Mutations in an antibody Fv modelled against the phosphocarrier protein HPr

Target, HPr from Bacillota: MKQFSYTITGEQGLHARGAGKLVKEAQNFMSNISIVYNQRIENLKRLFTVACLGVKQGDLVTIRVEGNDEAEAATTLENYFRENL

Starting Fv, heavy-chain and light-chain variable domains: VH: QVQLVQSGAEVKKPGSSVKVSCKASGGSINDYIIGWVRQAPGQGLEWVGSVVALFDFENYARKFQGRVTITADKSSNIAYMELTSLRFEDTAVYYCARQDIRRLSPNSYRYEDGLKVWGQGTTVTVSS VL: QSALTQPPSASGSPGQSVTISCTGTYNDVGYENYVSWYQQHAGKVPKLMIFEDSKRPSGVPDRFSGSKSGNTASLTVSGLQAEDEADYYCSSEEESSTSLVFGGGTKLTVL

Folding the sequences together gives this model.
């Protein structure tokens, strides 16, 4: 399993179009990918689940990745967060 | 009250492409997930894919990945499904159908399970 | 081919009850995925009969009921009437994606 944590910097947080783009990135990988936020663990590949987490600017999230492509997925997702969120 | 109206029947040759339109009337396409379901003659229902205009999000059934593009035009309130590299087995009626998105607050949404409203269907015939 | 298995046909006499099964894997029907059911008369568009496993849309008679146990969802049509003769399809989310999947369909004949 690979994981990383990230503090959201984008003023829109993780909702609507931002959630859609992140979910698309997660769906490129075969690994199981979870987002941990406020003691909830949710599947990062499920659009409405992610869009409704209520993650806002300044909030800490943790991404867990487990599967055959977990190393590539974790690296790609961490870079995606830094560049876009 | 809200209807989905699809474009007319198409006859296509193998190897060509078809683009079917689905216009939502009486409501905003941003309030819907627009799904596409096809039915070959004498066969069952088969999921093709969907678009969620509100999130600029689309998803395709594995069987169609690489041959289908599903889009939504928010300004015209029309969703599209384009299927390329047509084969004889793509002969089917293609339906658009919708699930409703309910906004609970500015940043909180849920969708209702089930394809509540269906378009009339578009017959696509692939023939030489 | 569909990941949801339905019997290809079912039948009953007027007034009887008929149950149509829809069996998937744990990660389809038995997991947290909702099952919906559709009725399609010959030559017509499908109509949603059951959603969220057991709920009926407005206008669907209460003689149509849905249930789910383990990996199997069931549609029960009680008080069978001639107009219930149609094809019936179940649908659920596919395990590894947000795409839907349909069962192969069940032709219900009213004898």
């Amino acid at each position: 399993m690979k994981q990383f944590s990230y503090t959201i910097t984008g003023e829109q947080g993780l909702h609507a179009r931002g959630a859609g783009k992140l979910v698309k990135e997660a769906q490129n990988f075969m690994s199981n990918i979870s987002i941990v936020y406020n003691q909830r663990i949710e599947n990062l590949k499920r659009l409405f689940t992610v869009a409704c987490l209520g993650v806002k600017q300044g909030d800490l999230v943790t991404i867990r990745v487990e599967g055959n492509d977990e190393a590539e997925a974790a690296t790609t997702l961490e870079n995606y967060f830094r560049e876009n969120l | 009250q809200v209807q989905l109206v699809q474009s007319g029947a198409e006859v296509k040759k193998p190897g060509s492409s078809v683009k079917v339109s689905c216009k939502a009337s009486g409501g905003s396409i941003n309030d819907y997930i627009i799904g596409w379901v096809r039915q070959a003659p004498g066969q069952g229902l088969e999921w093709v894919g969907s678009v969620v205009a509100l999130f600029d999000f689309e998803n395709y059934a594995r069987k169609f990945q690489g041959r289908v593009t599903i889009t939504a035009d928010k300004s015209s309130n029309i969703a599209y499904m384009e299927l390329t590299s047509l084969r004889f087995e793509d002969t089917a009626v293609y339906y658009c159908a919708r699930q409703d998105i309910r906004r609970l607050s500015p940043n909180s949404y849920r969708y209702e399970d089930g394809l509540k409203v269906w378009g009339q269907g578009t017959t696509v015939t692939v023939s030489s | 081919q569909s990941a949801l298995t339905q019997p290809p046909s079912a039948s009953g006499s007027p007034g009887q009850s008929v149950t149509i099964s829809c069996t998937g894997t744990y990660n389809d029907v038995g997991y947290e995925n909702y099952v919906s059911w559709y009725q399609q008369h010959a030559g017509k568009v499908p109509k949603l009969m059951i959603f969220e496993d057991s709920k009926r849309p407005s206008g669907v008679p209460d003689r149509f009921s849905g249930s789910k146990s383990g990996n199997t969802a069931s549609l029960t049509v009680s008080g069978l009437q001639a107009e219930d003769e149609a094809d019936y399809y179940c649908s659920s989310e596919e395990e590894s994606s947000t795409s839907l999947v349909f069962g192969g369909g069940t032709k219900l004949t009213v004898l």

The site is a largely helical face of HPr. In the starting design, heavy-chain CDR-H2 lies against target A16, V23, K24, Q27, L47, F48 and A51 and forms salt bridges with target R17 and K24, while CDR-H1 and CDR-H3 also meet target F48. Residues are numbered sequentially along each chain, not by an antibody convention. All structures and binding outcomes are computed, not measured. Each trial is compared with the working design, the best so far.

Trial 1 combines heavy-chain L115→M/light-chain S96→T, in CDR-H3 and CDR-L3, where neither original residue touches the target consistently. It would seem that the pair leaves predicted affinity about where it was, and it is not kept. The pose shifts, light-chain T96 grazes target Q27, and heavy-chain M115 makes no stable contact. Heavy-chain K74 is no longer near the like charge of target R17, but this brings no evident benefit.

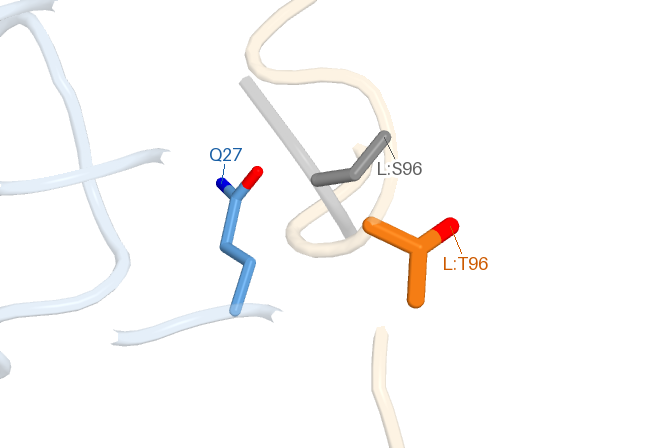
Light-chain S96→T near target Q27, with the old binder laid onto the new pose; in the close-ups, old side chains are gray, new ones orange and target residues blue. Throughout, dashed lines are the polar contacts of just the one model drawn; the text follows the consensus of the predictions, so the two can differ.

Trial 2 makes heavy-chain E112→I, replacing a CDR-H3 acid that has no lasting target contact. The mutation is predicted to benefit binding and enters the working design. I112 makes no lasting contact either, but heavy-chain V52 now reaches target F48, heavy-chain F55 reaches target A19, and heavy-chain N107 hydrogen-bonds to the backbone of target Q12. Heavy-chain Y109 leaves target F48. The gain is probably indirect, perhaps because a branched hydrophobic residue settles the loop differently.

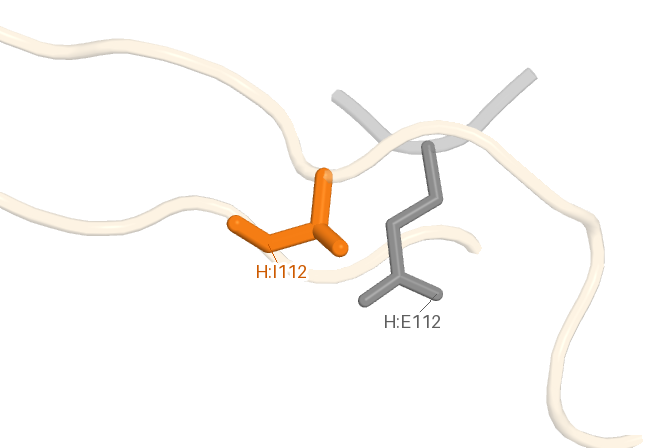
Heavy-chain E112→I, with no target residue close enough to be drawn.

Trial 3 makes heavy-chain F55→Y in CDR-H2, where the phenyl ring rests among target A16, A19, L47, F48 and A51. With this mutation the complex is expected to form far less readily, and F55 stays. The variant cannot be placed reliably on the target. Tyrosine adds only a hydroxyl, which suggests that this nonpolar pocket has no room or no hydrogen-bonding partner for it.

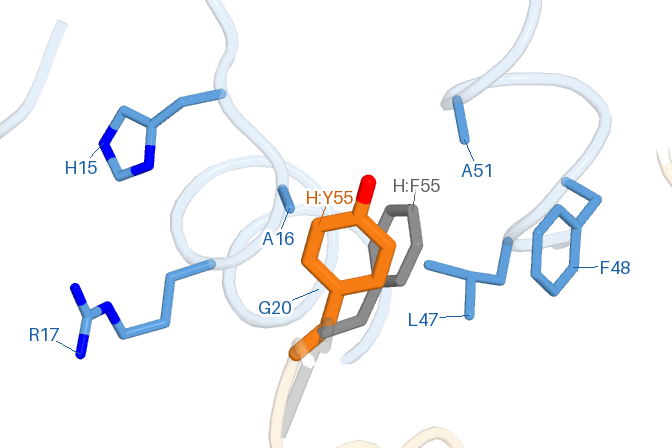
Heavy-chain F55→Y, laid onto the earlier pose among target H15, A16, R17, G20, L47, F48 and A51.

Trial 4 combines heavy-chain D56→N/I101→V. D56, in CDR-H2, lies against target R17 and hydrogen-bonds through its backbone to target K24; I101, in CDR-H3, touches target F48. The variant is predicted to be much the weaker binder and is discarded. No dependable pose emerges. Losing a negative charge beside arginine and trimming a hydrophobic contact could each be costly, and the trial does not separate them.

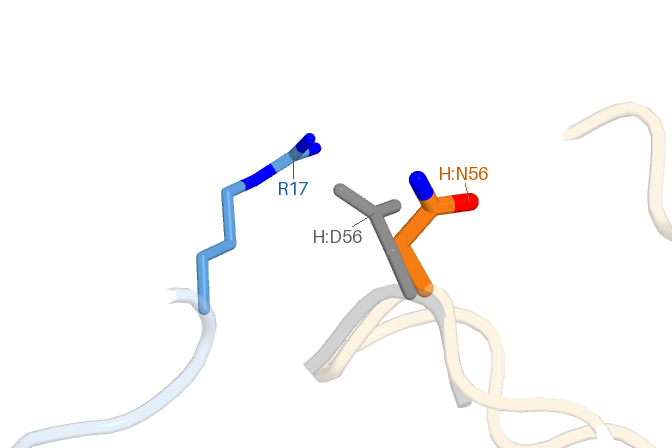
Heavy-chain D56→N beside target R17.

Trial 5 makes heavy-chain V52→A, shortening a CDR-H2 side chain that contacts target L47 and F48. Modelled recognition is poorer than in the working design, so V52 remains. Alanine keeps only the F48 contact, and the pose shifts. Heavy-chain F55 gives up target A16, A19 and L47 while gaining target C52, and new contacts from heavy-chain F57 and S108 do not make up the loss. Valine's bulk may help hold F55 in its pocket.

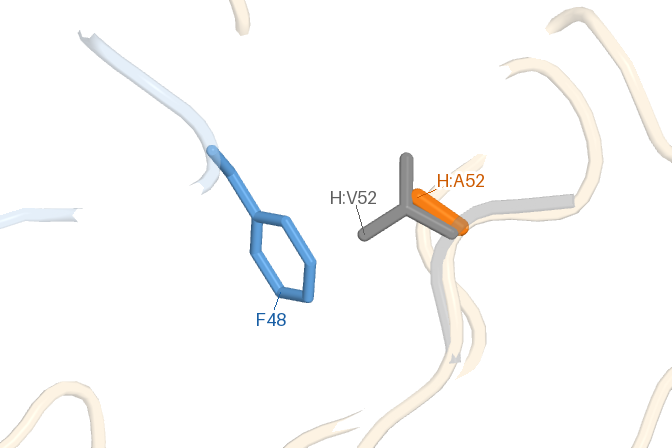
Heavy-chain V52→A beside target F48, with the old binder laid onto the new pose.

Trial 6 makes heavy-chain D56→E, lengthening the acid that lies against target R17 and whose backbone bonds to target K24. Computed binding is essentially unaltered, and D56 is retained. Glutamate forms a salt bridge with R17, while the backbone bond to K24 passes to heavy-chain E58. Either acid apparently suits this basic edge of the site.

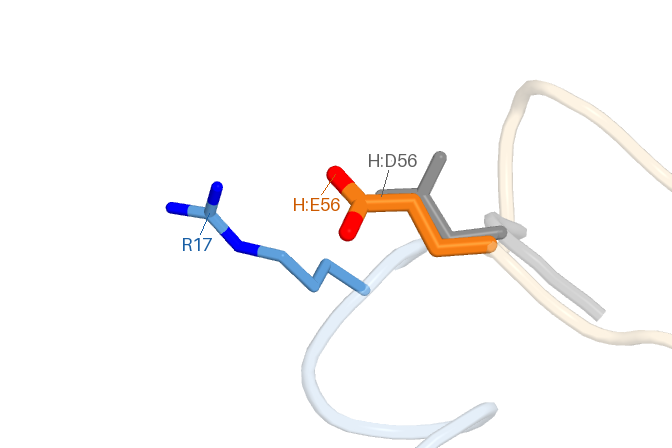
Heavy-chain D56→E beside target R17.

Trial 7 makes heavy-chain F55→L, putting an aliphatic side chain in place of the ring among target A16, A19, L47, F48 and A51. This appears to leave predicted affinity far lower, and the mutation is dropped. The variant has no trustworthy pose. Hydrophobicity alone is evidently insufficient: together with the tyrosine result, this points to a pocket that needs a flat, wholly nonpolar ring.

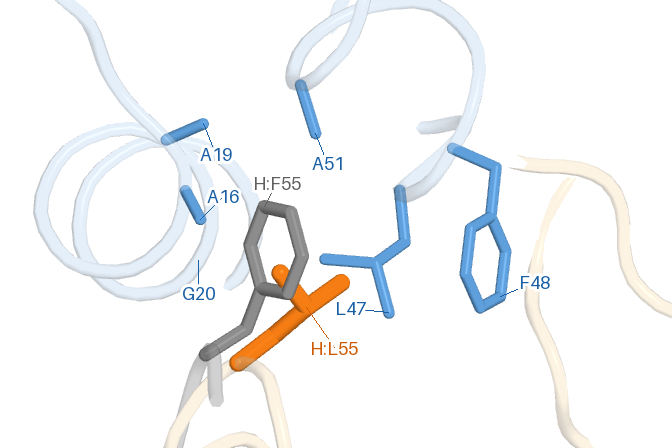
Heavy-chain F55→L among target A16, A19, G20, L47, F48 and A51.

Trial 8 makes heavy-chain F57→T in CDR-H2, where the ring covers target G20, V23, K24, Q27 and L47. The mutation is predicted to be highly detrimental to binding and is not adopted. No convincing placement is found. A small polar side chain probably cannot cover the surface offered by target V23, L47 and the aliphatic stem of K24.

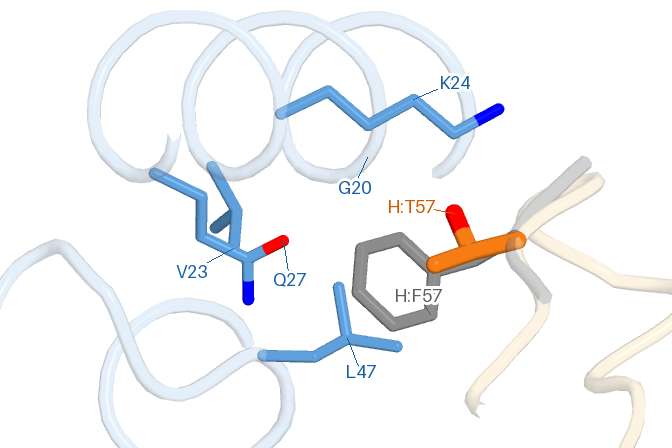
Heavy-chain F57→T, laid onto the earlier pose beside target G20, V23, K24, Q27 and L47.

Trial 9 makes heavy-chain F57→L, replacing the same ring over target G20, V23, K24, Q27 and L47. The complex is expected to form about as readily, and the working design keeps F57. In a shifted pose, leucine meets target A16, L47 and F48. Heavy-chain F55 trades target A16 and A19 for C52, heavy-chain V52 loses target L47, and heavy-chain Y109 gains contacts with target R40 and C52. Leucine seems large and nonpolar enough to support an alternative fit.

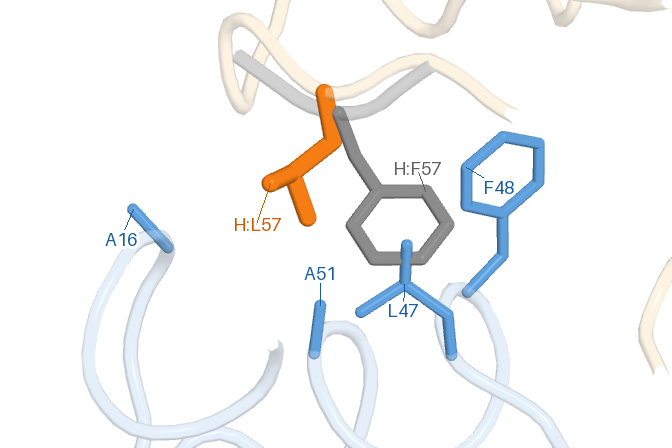
Heavy-chain F57→L near target A16, L47, F48 and A51, with the old binder laid onto the new pose.

Trial 10 makes heavy-chain F57→V, setting a shorter, β-branched residue where the ring spans target G20 to Q27 and touches target L47. This variant is predicted to be the weaker binder and is set aside. The pose shifts much as with leucine, but valine reaches only target A16 and F48, missing L47. The series suggests that this position needs both reach and hydrophobicity, since valine falls short and the similarly sized but polar threonine fares much worse.

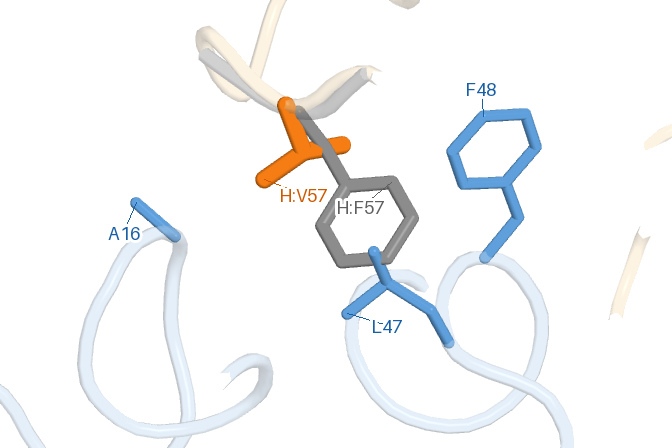
Heavy-chain F57→V near target A16, L47 and F48, with the old binder laid onto the new pose.

Trial 11 makes heavy-chain Y109→L in CDR-H3. The tyrosine touches target A16, and its backbone hydrogen-bonds to the backbone of target A51 and C52. Modelled recognition is far poorer, so Y109 stays. The variant gives no reliable pose. Leucine could in principle make the same backbone bonds, so the aromatic side chain may be what holds the loop in position for them.

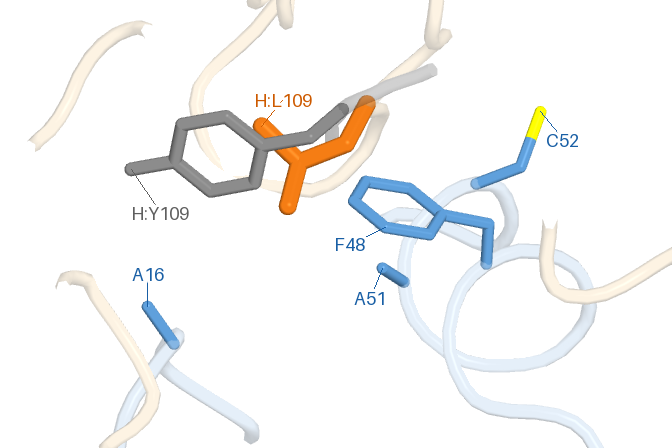
Heavy-chain Y109→L, laid onto the earlier pose near target A16, F48, A51 and C52.

Trial 12 makes light-chain S97→G at a CDR-L3 position with no persistent target contact. Computed binding is much tighter, and the mutation joins heavy-chain E112→I in the working design. Glycine makes no persistent contact either, so the contacts do not explain the gain. Its backbone freedom may let the loop sit more comfortably against the target.

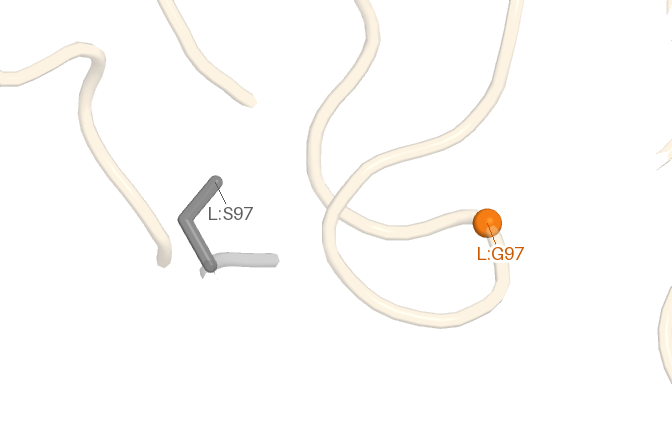
Light-chain S97→G, with the old binder laid onto the new pose and no target residue close enough to be drawn.

Trial 13 combines light-chain E95→Y/S96→D in CDR-L3. Both original residues brush target R46, and S96 also lightly touches target F48 and T49. The pair seems to leave predicted affinity lower and is not kept. Light-chain Y95 lies against target Q27 and K45 and bonds through its backbone to target R46. Light-chain D96 hydrogen-bonds to the backbone of target L47, and light-chain N33 to target R46. However, heavy-chain L54 loses target A16, heavy-chain F55 loses target A19, and heavy-chain D56 loses its bond to target K24. The light-chain gains may come at the expense of CDR-H2, though neither mutation can be singled out.

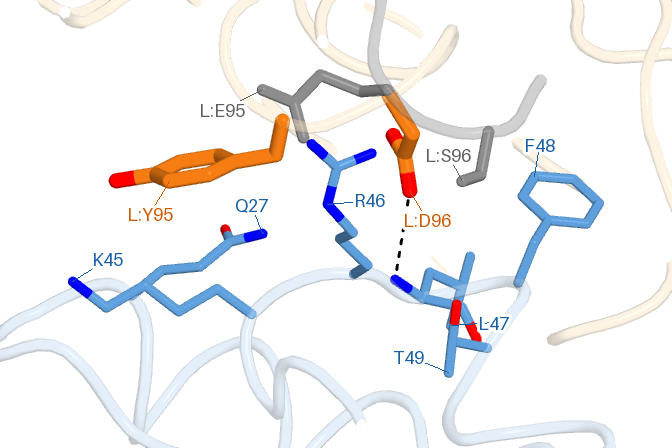
Light-chain E95→Y/S96→D near target Q27, K45, R46, L47, F48 and T49.

Trial 14 makes light-chain S96→T alone, at the serine that skims target R46, F48 and T49. The mutation is predicted to be detrimental to binding, and the working design is unchanged. Threonine keeps only a faint contact with R46. Its added methyl may fit poorly in this setting, although such light contacts offer little explanation.

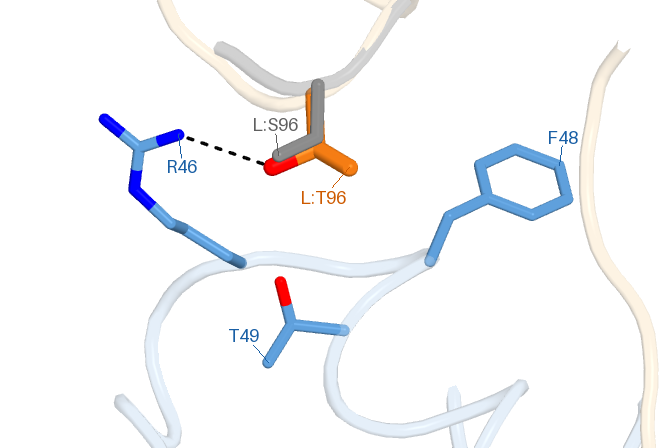
Light-chain S96→T near target R46, F48 and T49.

Trial 15 combines heavy-chain Y111→K/light-chain S96→T. The CDR-H3 tyrosine rests on target F48, and the serine brushes target R46, F48 and T49. The complex is expected to form more readily, and both mutations are carried forward. Heavy-chain K111 still contacts F48, presumably through its aliphatic stem. Light-chain T96 now grazes target Q27, K45, R46 and L47, and light-chain N33 hydrogen-bonds to R46. Since S96→T alone is unfavorable in the same background, the gain appears to depend on K111, either by itself or in cooperation with T96.

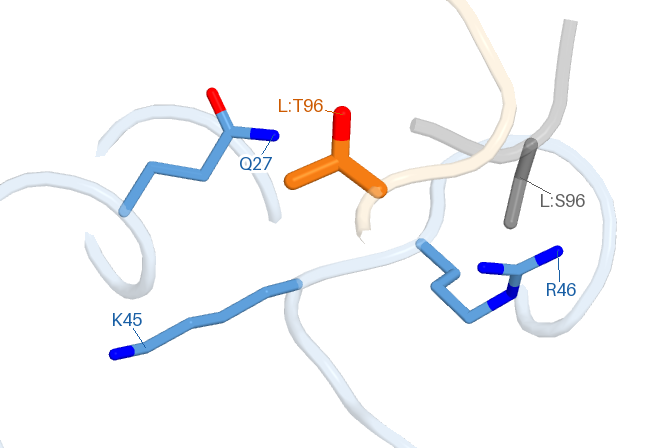
Light-chain S96→T near target Q27, K45 and R46, with the old binder laid onto the new pose.

The best design overall carries heavy-chain Y111→K/E112→I and light-chain S96→T/S97→G. It has a confidently modelled interface and is predicted to bind far better than the starting Fv.

Final Fv: VH: QVQLVQSGAEVKKPGSSVKVSCKASGGSINDYIIGWVRQAPGQGLEWVGSVVALFDFENYARKFQGRVTITADKSSNIAYMELTSLRFEDTAVYYCARQDIRRLSPNSYRKIDGLKVWGQGTTVTVSS VL: QSALTQPPSASGSPGQSVTISCTGTYNDVGYENYVSWYQQHAGKVPKLMIFEDSKRPSGVPDRFSGSKSGNTASLTVSGLQAEDEADYYCSSEEETGTSLVFGGGTKLTVL

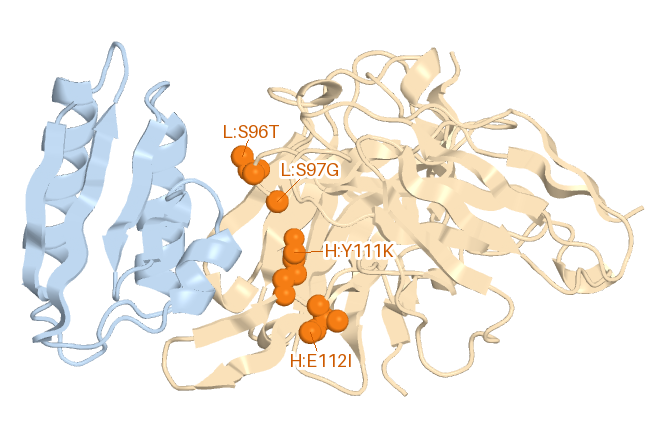
The final complex, with the target pale blue, the binder pale orange and side chains that differ from the start shown as orange spheres.

Against this target, the predictions favor a hydrophobic core built around target A16, L47, F48 and A51. It calls for phenylalanine at heavy-chain 55, a large nonpolar residue such as phenylalanine or leucine at 57, and valine rather than alanine at 52. Heavy-chain I33, I101 and K111 complete the cover of target F48. At the basic edge, either acid serves at heavy-chain 56 beside target R17, while heavy-chain E58 pairs with target K24. CDR-H3 does better with tyrosine than leucine at 109, where it joins heavy-chain N107 and S108 in hydrogen bonding to the target backbone.

Away from direct contact, the predictions favor isoleucine at heavy-chain 112 and glycine at light-chain 97, while threonine at light-chain 96 is part of a gain only alongside heavy-chain K111. They argue against adding a hydroxyl or removing the ring at heavy-chain 55, placing small or polar residues at 57, combining heavy-chain D56→N/I101→V, and adding light-chain contacts that cost CDR-H2 its hold on the target.